The target was a sulfotransferase family protein from Bacillales: MNTLKKSKLFLVLTIHRSGSSAVAGVLNILGVHMGQNLLQASPANAKGCFENINFILLNEKILEIFNVTWGTPCSRREMLISKEQLIKSQHLLHTSQFFNNEIKPIWGLKDPRIILTFDIWKPYLEAFSEVTYIFVWRSLEESIKSLSYRDNISLIDARNILNIYYKNLIYYKNELMRENKDVIDIHFEDLLKEPEIFIEKINHRMNMYYGHNLNQVKEFLDKDLKHF

The starting binder was a nanobody, numbered here sequentially along its chain: QVQLQESGGGLVQAGGSLRLSCAASGQTSGIDYMGWFRQAPGKEREFVALISKKGDKIYYADSVQGRFTISRDNAETTVYLQMNSLKPEDTAVYYCAAIDLLAVLPGLQGYYWGQGTQVTVSS

Predicted starting complex, target first:
Amino acid sequence: MNTLKKSKLFLVLTIHRSGSSAVAGVLNILGVHMGQNLLQASPANAKGCFENINFILLNEKILEIFNVTWGTPCSRREMLISKEQLIKSQHLLHTSQFFNNEIKPIWGLKDPRIILTFDIWKPYLEAFSEVTYIFVWRSLEESIKSLSYRDNISLIDARNILNIYYKNLIYYKNELMRENKDVIDIHFEDLLKEPEIFIEKINHRMNMYYGHNLNQVKEFLDKDLKHF
Amino acid sequence: QVQLQESGGGLVQAGGSLRLSCAASGQTSGIDYMGWFRQAPGKEREFVALISKKGDKIYYADSVQGRFTISRDNAETTVYLQMNSLKPEDTAVYYCAAIDLLAVLPGLQGYYWGQGTQVTVSS
């Protein structure tokens, strides 16, 4: 490819139950292509997850290779010492057609499972795209309560699951900052209260007027807040 | 290497139901997921439902959640899509898909496709 510029990826990094679907919906309204087979709903009543099904399936396959699920995660350390599984997972991504099929000039990915699989994805994502890493934060205790209620599991079980994701999220934030990568932090409550700051940061990286689609974003957030 | 045969399409009034079937044959041992996509005239093919080969992971598109149910038989060779409360917006050609995430296929990421079956929902 004889181009001076890689594609632009907005990668959403978050734990479950942190409002990342609202962040992804905002990205979609701003013009970030979140995937062809994404059935969300950007319309008023769907609060879908804005998750690319092929990204989900590859993440699920990687987790299967490690004999874990999103709800039975192992630590980052345990995954990294599992060399055979790492090699198989790297081969999976190397031979997949995911990037050929999904890359757009400006695209986005959101799936909390990536917090477990990020070390495998990162070299490929950065080889194909200029990446902006968007960390979505919410009170861990609120996320634990939300997961416990959604899945009808004990608070202890929800905490055990989310602690692994949260530890990884903190680790990756610190590593990406140390590497001087492009990181945006967004707290879910701040997105709801004053979305203009986040919108301006995204529009800037898309080389758009800072107010591009601001009213559409505000309408989406105001009308759909009760569903997040 | 994998052949998919759909059946069950047809014409139905809004609010009605249809049940689609897809039988897989050939070299099916590497298939990770089976399910359904649909394509309305002038639109891109879109995800409807997928089920893992163990049956423990099921995904639905938001537009069909609660109305459609995907299931599979005990032999893991046939998947079904029960479509209830059908709407005119569900009108499309429905394609069975089988997905081998490790396979390299021309033009698609490890997808095998059936020939499609027409579903038409009249108002």

The site centred on a hydrophobic patch formed by the target's helical residues I53, I56 and L57, beside the polar N54. Around it lay the charged E60, K61 and E64, a loop spanning Q36 to Q40, and further helical surface including L92 and N101. All structures and shifts in binding described here came from computation, and none was checked by experiment.

The first step, Y111→W in the binder's CDR3, was predicted to be damaging. Tryptophan kept the tyrosine's hydrogen bond to target N54 and added packing against L57. Elsewhere, binder L101 reached target L58, while binder Y59 lost target I53. The larger ring may have nudged the interface out of its preferred fit, and the starting design remained the running best.

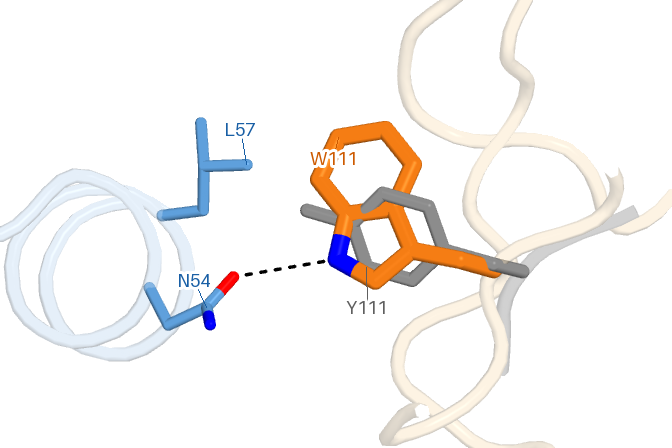
Y111→W beside target N54 and L57, with the old side chain gray, the new one orange and target residues blue. Each close-up shows one of several predicted models, with close polar atoms joined by dashes; the text counts only contacts that most of the models share.

Next, L108→T and Y111→H, both in CDR3, made the nanobody less likely to bind, by the model. The leucine had only grazed target Q97 and N101, and threonine still brushed N101. Histidine gave up the hydrogen bond to target N54, which seemed the likelier cause, although the mutations were not tested apart.

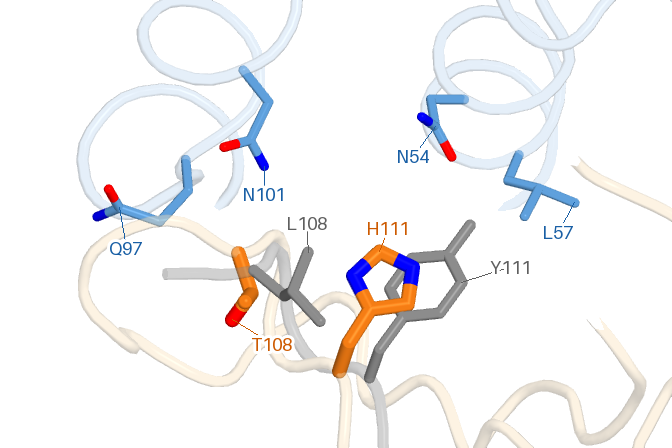
Y111→H and L108→T with target N54, L57, Q97 and N101.

Y59→R, in CDR2, was predicted to be severely damaging. The tyrosine had rested against target I53, I56 and L57, and with arginine the nanobody could not be placed reliably. A flexible, charged side chain was presumably a poor cover for that hydrophobic patch.

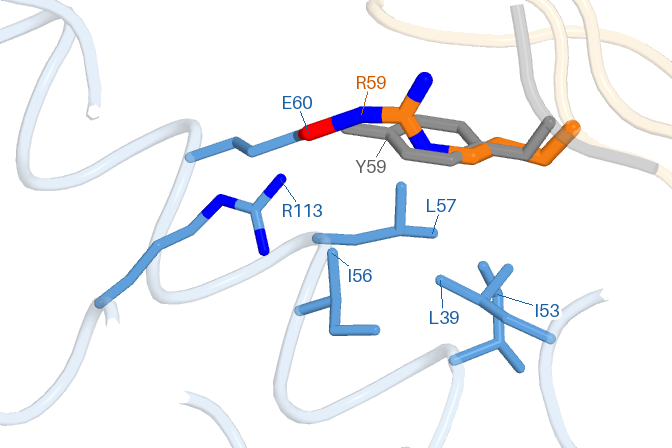
Y59→R among target L39, I53, I56, L57, E60 and R113.

Pairing D32→Q in CDR1 with L101→E in CDR3 left the modelled design far less likely to bind. Binder D32 had formed a salt bridge with target K61, and binder L101 had lain against target L57 and K61. No dependable binding arrangement emerged. Losing the charge pair, putting a carboxylate beside a leucine, or both could have been responsible.

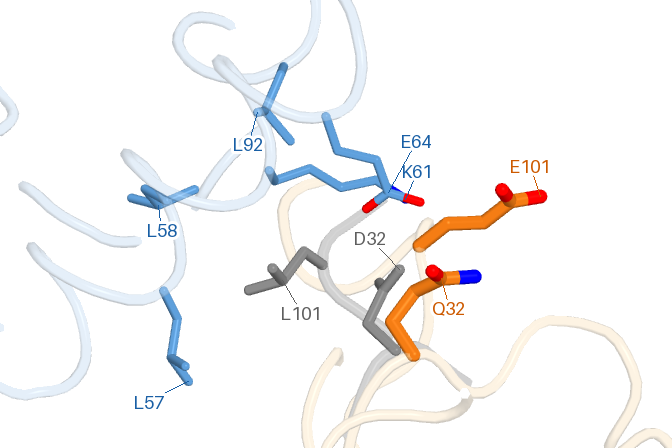
L101→E and D32→Q, laid onto the earlier design's pose, with target L57, L58, K61, E64 and L92.

The CDR3 mutations L102→R and L108→K were together predicted to be damaging. Arginine kept the leucine's contact with target L92 but lost K61, while the new lysine merely skimmed target N101. Binder F47 also came away from target I53. Extra positive charge may have been unwelcome near the target's K61.

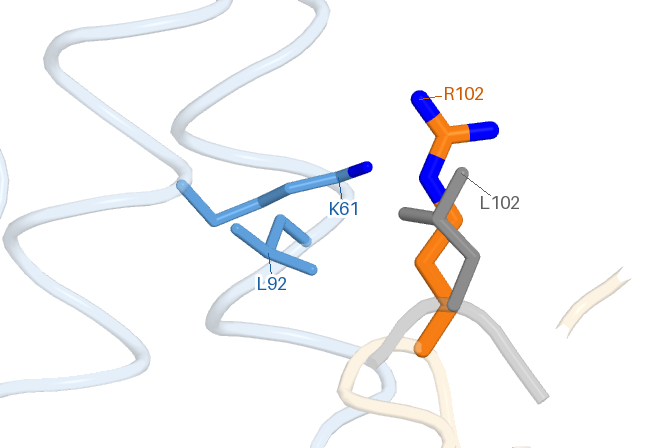
L102→R beside target K61 and L92.

Another CDR3 step combined G107→L with Y111→W, and the model found it less likely to bind. The glycine had lightly touched target N101, whereas leucine found no lasting partner. Tryptophan again bonded to target N54 and met L57, and binder Y59 again lost target I53. Binder D32 also lost its packing against target K61, and binder F47 its backbone hydrogen bond to target N37. A local gain had apparently been paid for elsewhere.

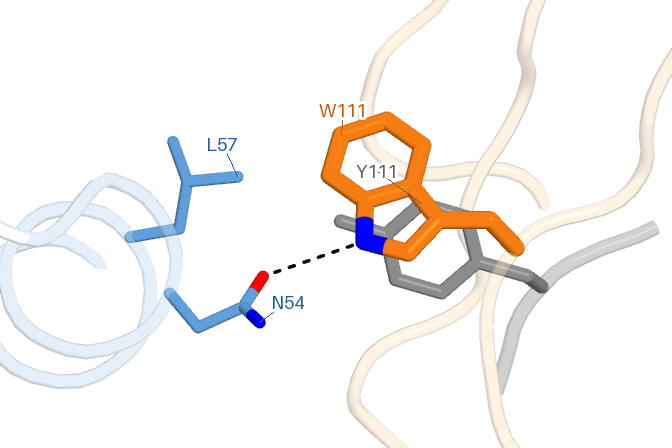
Y111→W with target N54 and L57.

For Y111→T alone, the prediction was heavy damage. The complex had no trustworthy arrangement to inspect, but threonine, despite its hydroxyl, was probably too short to reach target N54 or fill the ring's space. The running best was still the starting design.

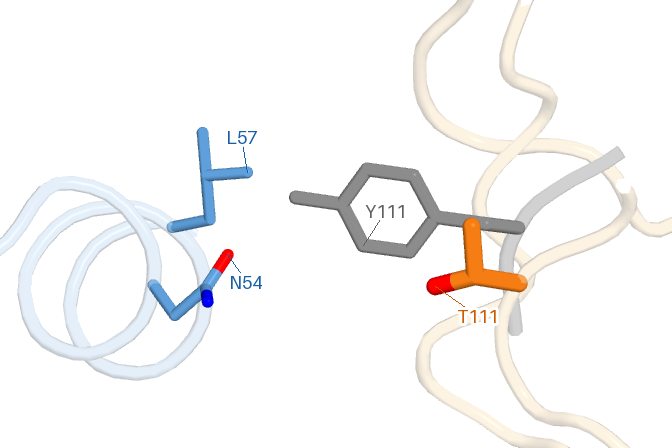
Y111→T near target N54 and L57.

With I99→A in CDR3, the nanobody was more likely to bind, by the model. Isoleucine had made only glancing contact with target L57, and alanine made no consistent contact at all, so the contacts did not explain the result. Perhaps the smaller residue let the loop settle more comfortably. This design became the running best, and A99 was carried forward.

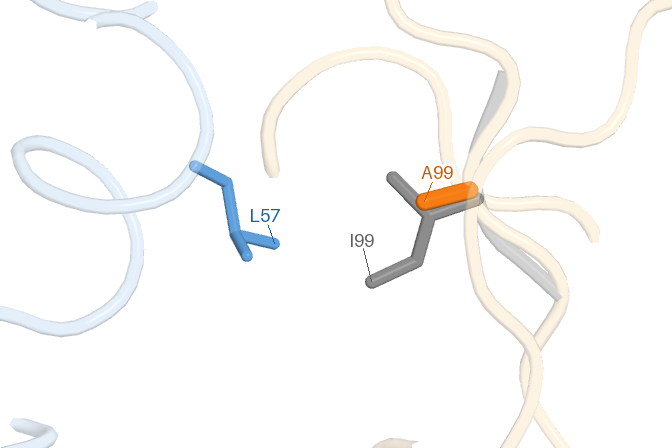
I99→A near target L57.

On that background, L102→E with V104→Y, both in CDR3, was predicted to be damaging. Glutamate kept the packing against target K61 and added salt bridges to K61 and K88. Tyrosine, like the valine, sat against target T95. The contacts alone gave no reason for a loss. The salt bridges may not have repaid the cost of stripping water from the charges, or the tyrosine may have been too bulky.

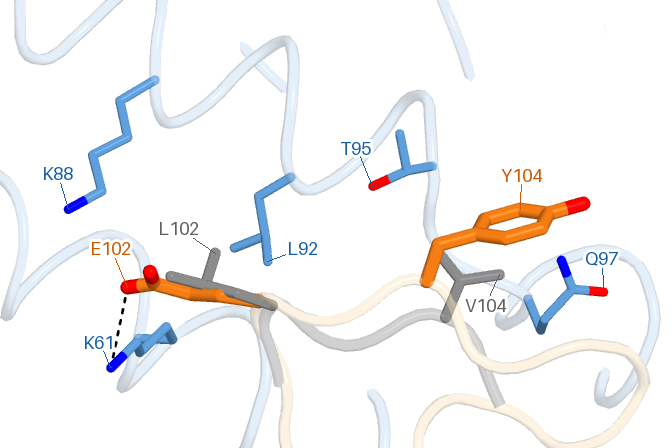
L102→E and V104→Y with target K61, K88, L92, T95 and Q97.

L101→Y and Y111→F, again in CDR3, made binding much less likely in the model, which found no convincing placement. Tyrosine may have crowded the space where leucine had met target L57 and K61. Phenylalanine lacked the hydroxyl needed for a side-chain hydrogen bond to target N54. Either mutation could have done the harm.

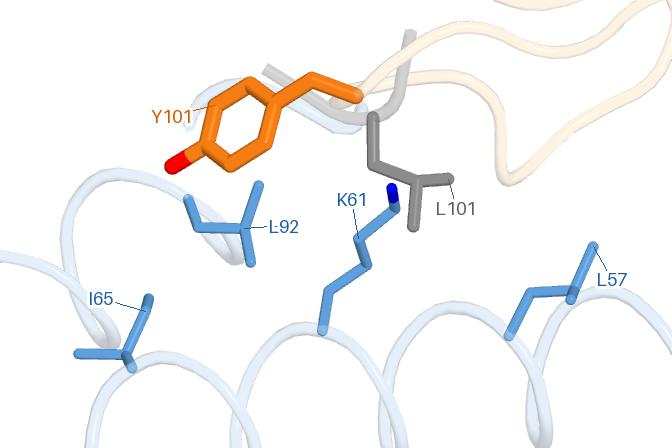
L101→Y among target L57, K61, I65 and L92.

In CDR2, L50→T together with Y59→V was predicted to be strongly damaging. In the running best, binder L50 touched target I53, and binder Y59 spanned target L39, I53, I56 and L57. The variant could not be positioned with confidence, plausibly because the shorter, branched side chains left too much of this surface uncovered.

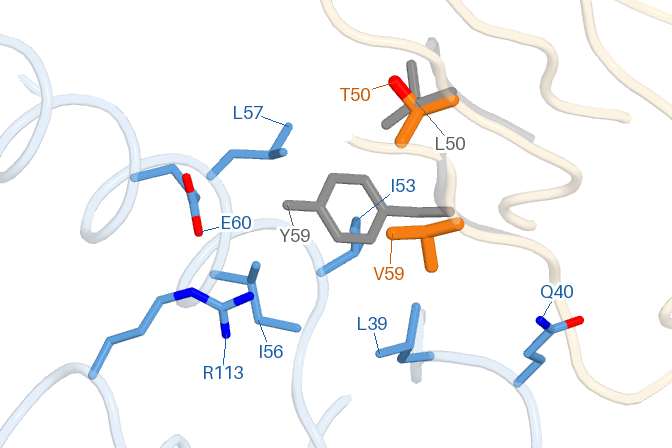
Y59→V and L50→T, laid onto the earlier design's pose, with target residues including L39, I53, I56 and L57.

Y59→F in CDR2 together with L108→E in CDR3 was predicted to be advantageous. Phenylalanine preserved the ring's contacts with target L39, I53, I56 and L57. Glutamate had no persistent partner, where leucine had only brushed target N54 and N101. Dropping the hydroxyl may have suited the hydrophobic patch, and a charge may have suited a position facing water, but neither could be credited alone. Both joined A99 in the running best.

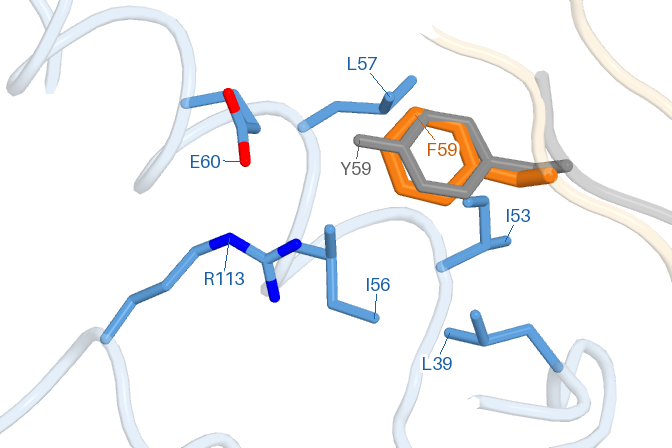
Y59→F among target L39, I53, I56, L57, E60 and R113.

The step carrying Y33→R in CDR1 and K57→Q in CDR2 gave a design far less likely to bind, by the model. Arginine replaced a ring lying against target L57 with a positive charge near target K61. Glutamine reduced the salt bridge with target E60 to a hydrogen bond. The nanobody also shifted: its L50 moved from target I53 to L57, its V104 reached that same leucine, and its L101 left it while gaining a backbone hydrogen bond to target K61. Poorer charge matching may have driven the rearrangement.

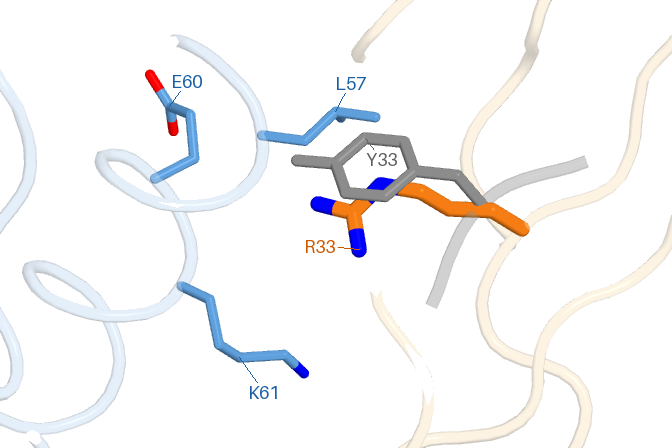
Y33→R beside target L57, E60 and K61.

F59→N in CDR2 with L102→Q in CDR3 was predicted to be deeply damaging, and yielded no reliable complex. The phenylalanine had covered the target's hydrophobic patch, and the leucine had leaned on target K61. Polar amides probably could not replace that packing, though their separate effects were unknown.

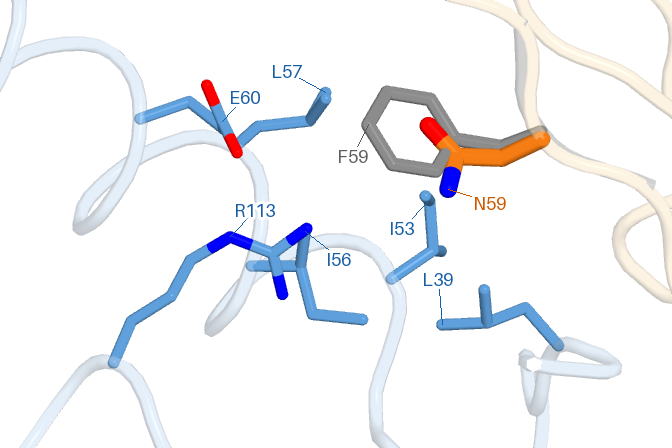
F59→N, laid onto the earlier design's pose, with target L39, I53, I56, L57, E60 and R113.

The best design overall carried I99→A, Y59→F and L108→E. By the model, it was far more likely to bind than the start, and its interface was confidently predicted. Its sequence was: QVQLQESGGGLVQAGGSLRLSCAASGQTSGIDYMGWFRQAPGKEREFVALISKKGDKIFYADSVQGRFTISRDNAETTVYLQMNSLKPEDTAVYYCAAADLLAVLPGEQGYYWGQGTQVTVSS

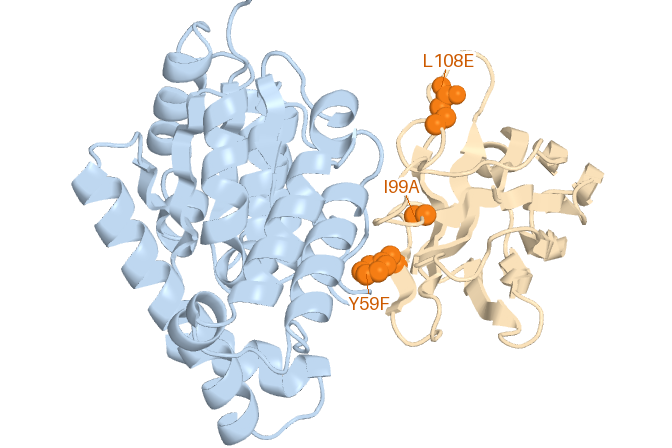
The whole final complex, with the target pale blue, the binder pale orange and the side chains changed by I99→A, Y59→F and L108→E as orange spheres.

So what did this target want from a binder? The predictions favored an aromatic ring at binder position 59, across target L39, I53, I56 and L57, with binder Y33, F47, L50 and L101 sharing that hydrophobic surface. They favored tyrosine at binder 111, hydrogen bonded to target N54, over every replacement tried. At the rim, they favored keeping binder D32 opposite target K61, binder K57 opposite target E60, and leucines at binder 101 and 102, although that evidence came from paired mutations. The framework contributed too, with binder F37, E44, F47, Y60, D62 and Q65 meeting the target's loop from Q36 to Q40.

The room for change lay largely at the margins, with a small residue at binder 99 and possibly an acidic one at 108. The predictions argued against short or polar side chains over the hydrophobic patch, positive charge near target K61, and taking an extra contact or salt bridge as sufficient evidence of a better design.